Student: The target is the ATP synthase epsilon chain from Desulfurobacteriaceae.

Target sequence: MAGKGIPAEMKLQLASATGKHYELTVKEVYVETDDGDLGVLPGHQPEFYRISAGFVSCRTADGEEVRKLVYNGFVQVEPDVVRIGVQEIYEPGEVDVEAVEREVAELKELLTSLGEEEEARRAEVEAEIARKEKLIRKAR

Starting minibinder: GKKTVTLTITVTDKDGKKIEEINATYESEAPDVKEEIKKQFGIKEEDIISEEESEDGKTLIVILRVSGKQDGEEKEYDMTFTIEIEN

Co-folded model of the target and the binder:
């Protein structure tokens, strides 16, 4: 297919580390990434992006619109498939925002207890706080 | 029975630098957790560059090569799926 025809459809493969899996035949995919919003049609050149938290939306070949909120992962784009691998996938409205806010508060407390010599651990905690805060913003 | 599965996915660049790492723990009733994960993540056998299993079968490592453009530059990455299983 490369260099000849653009396919009419592509695959969306979305999976979480918690065992959720979706495979859909789609006409388009929209993905919110750390580098900006990405709209993907069949034949799109290969790309790879990080996702801290963001919506994944698609229109299936049958015309159904599907929307998921994903947390902490990546998207790999190829001409015939979009692969998204993430820590967790939420249905709309599924995020317990108050619970995530408590997790953020606990991480901030942990951060105050880490010494200056623990730079790598501190950076990991700061990144997790940022990702969870983005999840909260997206879930509201 | 149910198995407790810890899945770690690590993305490294061609120089071995860790770009991203995610992990989670979940329960699975699948008879073959490695095959379940390959199906869930759409892993193609032709993309797998390494498969290893511990002697007790409780640790499985699958490495695959992925590629794409980032900032107009062609990039290759290794994706390592580390699967730890407890009954």

All structures and changes in binding here are predicted, not measured.

What happens if the binder takes I to T at position 22, Y to L at 26 and G to M at 68?

Tutor: Predicted affinity decreases, and the mutant has no reliable placement. In strand 2, I22 lies against target N72, V86 and Q87, and Y26 against target A17, T18 and G19. Shrinking both may cost contact, while methionine could crowd target P46 and E47, which G68 in strand 4 only grazes.

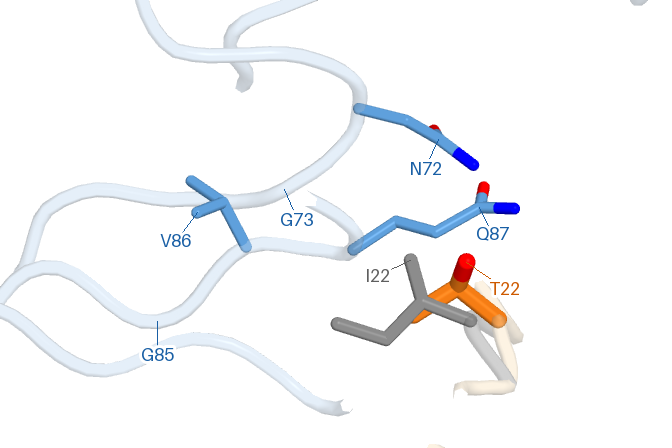
I to T at position 22, overlaid on the earlier pose near target N72, V86 and Q87, with the old side chain gray, the new orange and the target blue. Here and below, any dashes link polar atoms that lie close in one sampled model; only those that persist from model to model count as bonds in the text.

Student: What about K to I at position 69 and M to I at 79?

Tutor: Predicted binding is much stronger, making this the current lead. In strand 4, I69 keeps the backbone hydrogen bond to target P46 and adds contact with Q45. In strand 5, I79 touches target F48 as well as F74. Branched hydrophobic side chains suit strands and aromatic neighbours, so either could help. Binder Q40 loses its hold on target G19.

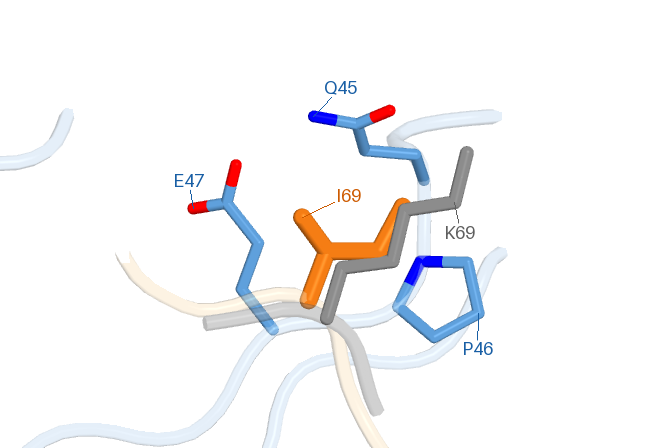
K to I at position 69, beside target Q45, P46 and E47.

Student: And Y to M at position 26, with I back to M at 79?

Tutor: Predicted affinity decreases sharply, and the pose becomes uncertain. This removes the ring against target T18 and G19, and restores a methionine that previously reached target F74 but not F48.

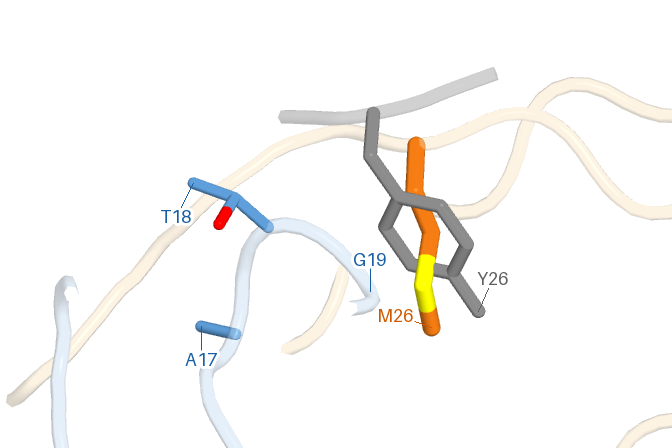
Y to M at position 26, near target A17, T18 and G19.

Student: How about Q to T at position 40 and Q to V at 70?

Tutor: Predicted binding is greatly reduced, with no dependable pose. Q40, in the helix, rests on target H21. Q70, in strand 4, hydrogen bonds to target D35 and touches Y49. Both replacements are shorter, and valine's side chain cannot hydrogen bond.

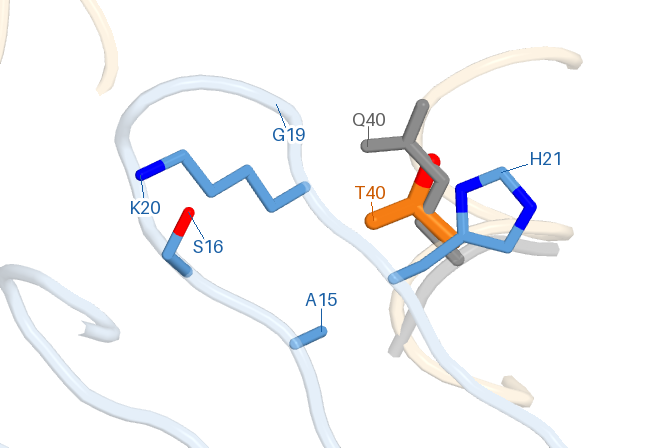
Q to T at position 40, near target G19, K20 and H21.

Student: What do L to R at position 7 and E to Y at 21 do?

Tutor: They are expected to reduce affinity greatly, and the placement is unclear. L7, in strand 1, meets target A17, whose methyl group offers a charge no partner. E21, in strand 2, only brushes target N72, so its contacts explain little.

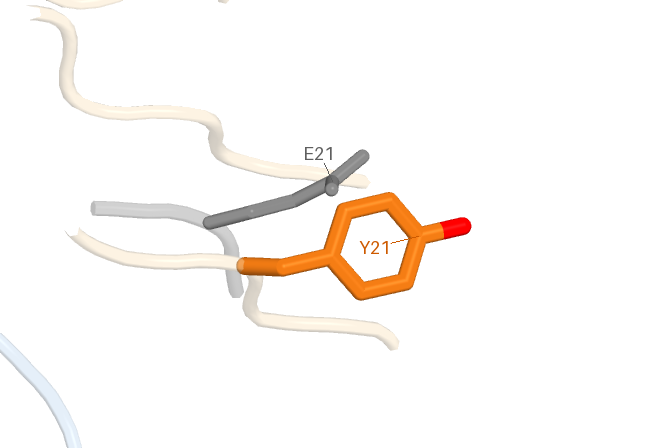
E to Y at position 21, with no target residue near enough to draw.

Student: Suppose we combine Q to T at position 40, I to T at 69 and Q to I at 70?

Tutor: Predicted binding is far weaker, without a trustworthy pose. The glutamines contacting target H21, D35 and Y49 go again, and a smaller, polar side chain replaces the isoleucine against target Q45. Their effects cannot be separated.

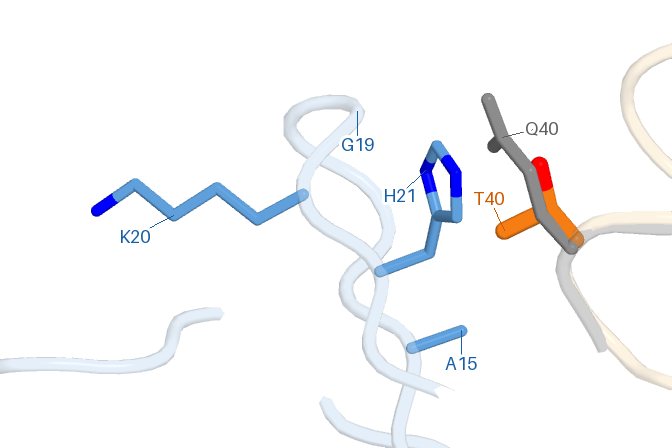
Q to T at position 40, overlaid on the earlier pose near target G19 and H21.

Student: And D to P at position 47, with I to M at 79?

Tutor: Predicted affinity decreases markedly, leaving the pose unresolved. Removing loop residue D47 should ease repulsion from target E78, but proline may distort the loop, and methionine may fit target F48 and F74 less well.

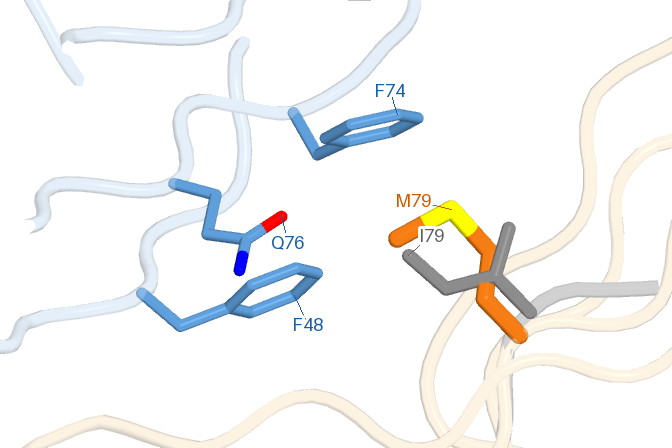
I to M at position 79, near target F48, F74 and Q76.

Student: What about V to L at position 11 and G to Y at 68?

Tutor: Predicted binding is much weaker. Y68 gains contact with target P46, E47 and F48, but L11, in strand 1, keeps only F48 and loses F74. Binder I19 also loses its backbone hydrogen bond to target R50, and binder V66 leaves target Q76. The added bulk may shift the interface.

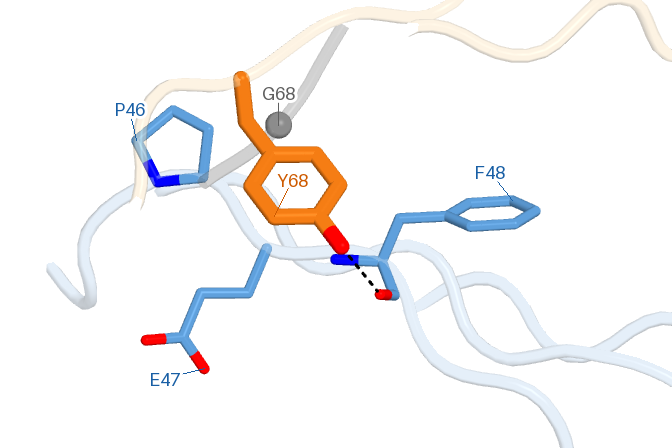
G to Y at position 68, beside target P46, E47 and F48.

Student: How do E to M at position 20, A to F at 24 and Y to F at 26 fare?

Tutor: A large decrease in affinity is predicted, with no clear placement. All lie in strand 2. Methionine cannot keep E20's salt bridge to target R50, a ring may not fit where A24 meets target A17 and T18, and position 26 loses its hydroxyl.

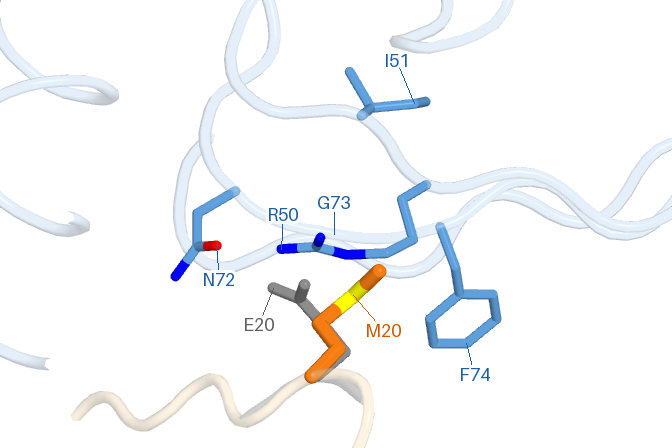
E to M at position 20, overlaid on the earlier pose near target R50, N72 and G73.

Student: And E to S at position 20, K to R at 44 and I to Y at 79?

Tutor: Predicted binding is strongly reduced. S20 gives up the salt bridge and hardly reaches target R50. Loop residue R44 still pairs with target E78 and sits near the like-charged R83, but loses lysine's packing there. Y79 still touches target F48 and F74, yet binder V11 and V66 lose F48, perhaps displaced. New hydrogen bonds from binder Q40 to the target backbone do not compensate.

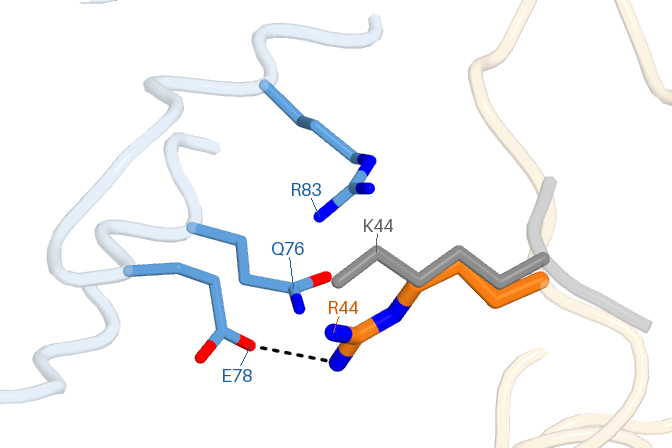
K to R at position 44, near target Q76, E78 and R83.

Student: What about Q to R at position 70 and Y to A at 77?

Tutor: This pair is expected to reduce affinity substantially. R70 touches target D35 and Y49, but the hydrogen bond to D35 is gone, despite their opposite charges. In strand 5, alanine scarcely reaches target F48, which Y77 covered. Binder I19's backbone bond to target R50 also disappears.

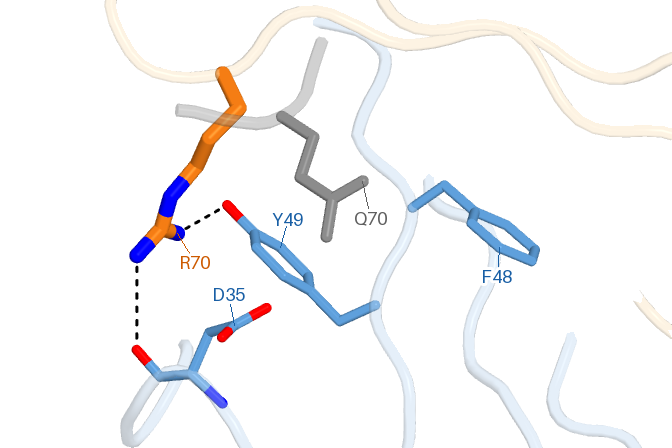
Q to R at position 70, near target D35, F48 and Y49.

Student: And Y to R at position 26, D to N at 32 and D to N at 47?

Tutor: Predicted binding is improved, and this becomes the current lead. R26 keeps the contacts with target T18 and G19, while loop position 32 has no steady target contact before or after. N47 removes a negative charge near target E78, a plausible benefit, though this mutant does not isolate it.

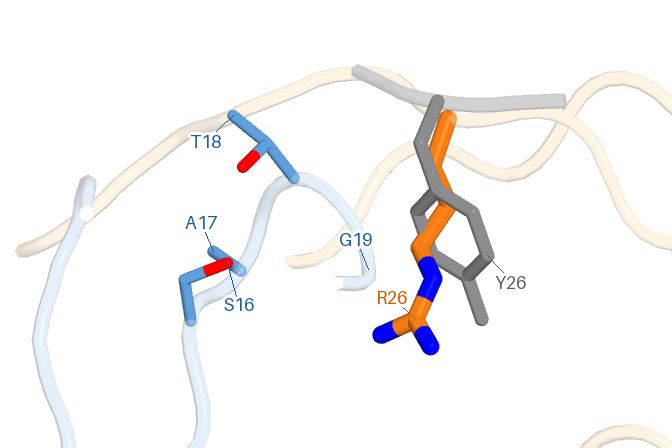
Y to R at position 26, near target A17, T18 and G19.

Student: What follows from I to Y at position 19 and F to T at 41?

Tutor: Predicted affinity decreases steeply, and the pose is uncertain. I19, in strand 2, bonds to target R50 through its backbone, which tyrosine could also do. In the helix, F41 covers target A15, S16 and G85, a patch of small residues that threonine probably cannot fill.

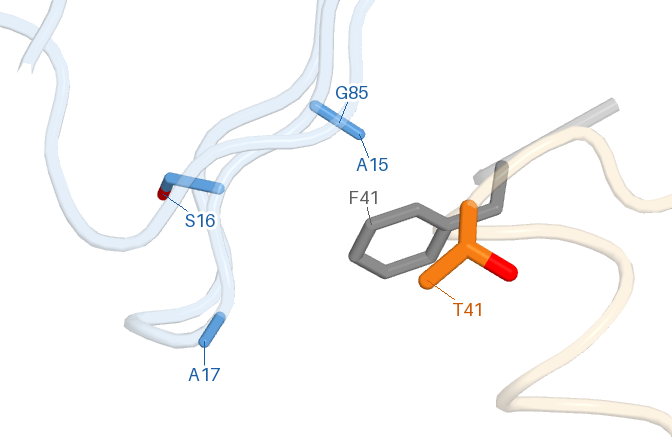
F to T at position 41, near target A15, S16 and G85.

Student: And F to I at position 41, with I to Q at 79?

Tutor: Predicted binding is much weaker, with no settled placement. Isoleucine is hydrophobic but lacks the broad ring that lay over target A15, S16 and G85. Glutamine puts a polar amide where I79 met target F48 and F74.

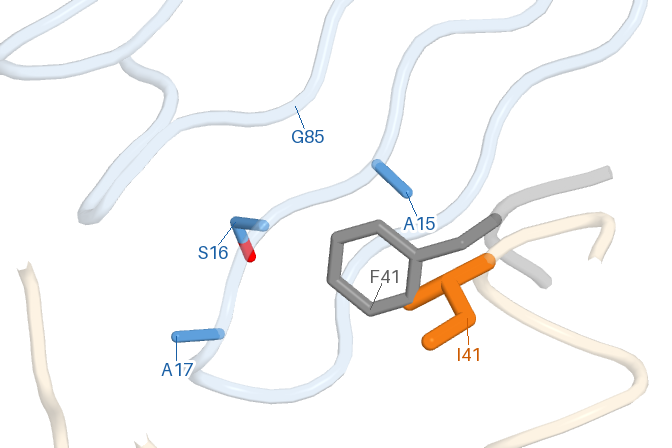
F to I at position 41, near target A15, S16 and G85.

Student: How about A to F at position 24 and I to E at 69?

Tutor: Predicted binding is greatly reduced, and the pose is unreliable. Phenylalanine may again crowd target A17 and T18. Glutamate replaces the hydrophobic contact at target Q45 and could bring a like charge near target E47.

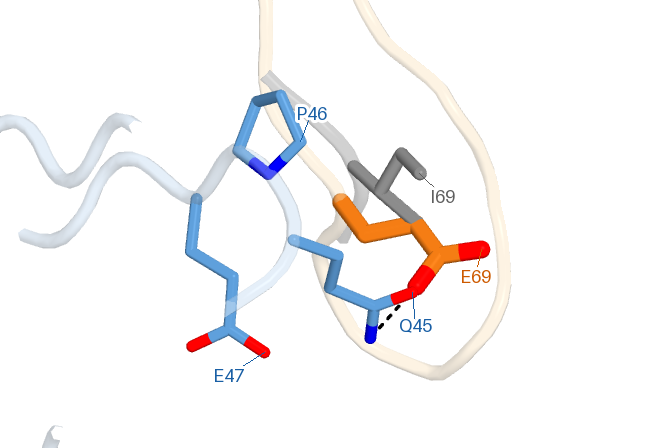
I to E at position 69, beside target Q45, P46 and E47.

Student: And R to V at position 26, with F to L at 41?

Tutor: These are expected to reduce affinity considerably, and no convincing pose emerges. Valine may be too short to reach target T18 and G19, and leucine may cover the patch at target A15 less fully than a ring.

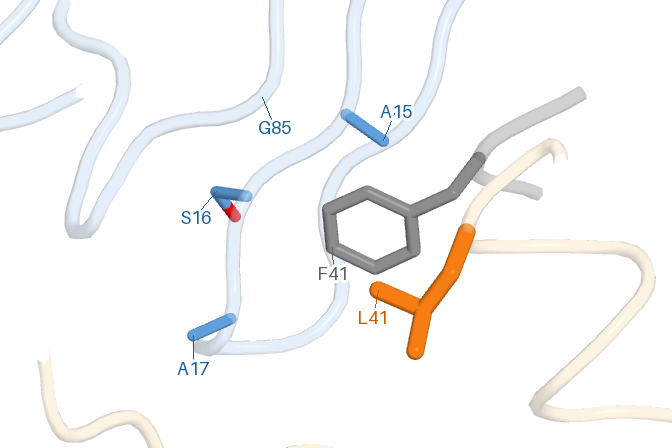
F to L at position 41, overlaid on the earlier pose near target A15, S16 and G85.

Student: What about E to Q at position 20 and L to I at 64?

Tutor: Predicted affinity increases, so this becomes the current lead. By this stage E20 only touches target G73, without its earlier salt bridge. Q20 keeps that contact, lies against target R50 and hydrogen bonds to N72, though binder I22 loses target G73. Position 64, in strand 4, has no steady target contact either way, so glutamine is the likelier contributor, but an indirect effect of I64 remains possible.

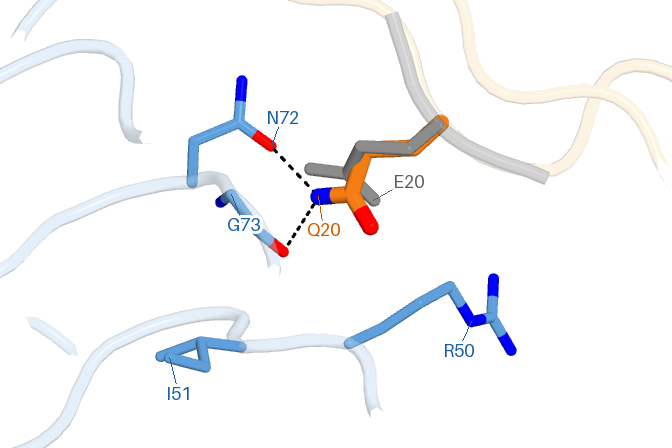
E to Q at position 20, near target R50, N72 and G73.

Student: Which design is best overall?

Tutor: That last mutant, with a confidently modelled interface and far stronger predicted binding than the start. It carries Q20, R26, N32, N47, I64, I69 and I79.

Final sequence: GKKTVTLTITVTDKDGKKIQEINATRESEAPNVKEEIKKQFGIKEENIISEEESEDGKTLIVIIRVSGIQDGEEKEYDITFTIEIEN

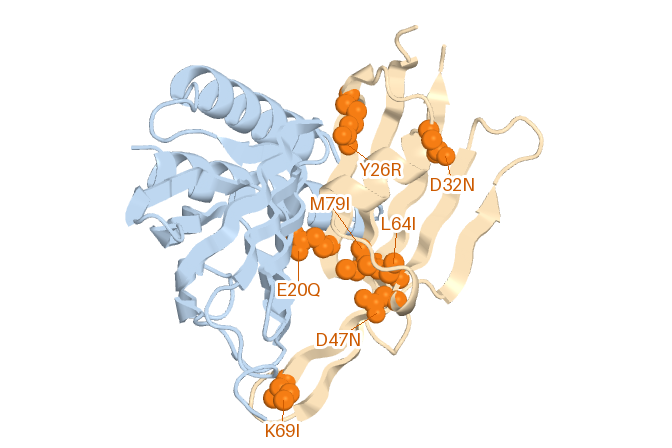
The final complex, with the target pale blue, the binder pale orange and side chains that differ from the start as orange spheres.

Student: What does this target want from a binder?

Tutor: The predictions favor hydrophobic cover for target F48 and F74, supplied by binder V11, V66, Y77 and I79, with I22 reaching target F74 and V86. They favor phenylalanine at binder position 41 over target A15, S16 and G85, with L7 and a small residue at 24 beside target A17, and a long side chain such as R26 along target T18 and G19.

Around these, they favor binder I69 against target Q45, backbone hydrogen bonds to target P46 and R50, and glutamines at binder positions 20, 40 and 70, meeting target N72, H21 and Y49 respectively. Near target E78, they favor binder K44 and a neutral residue at 47.

They disfavor added bulk at binder positions 24 and 68, smaller side chains at 41 and 77, and replacing I79. Every mutant combines substitutions, so each preference is an inference.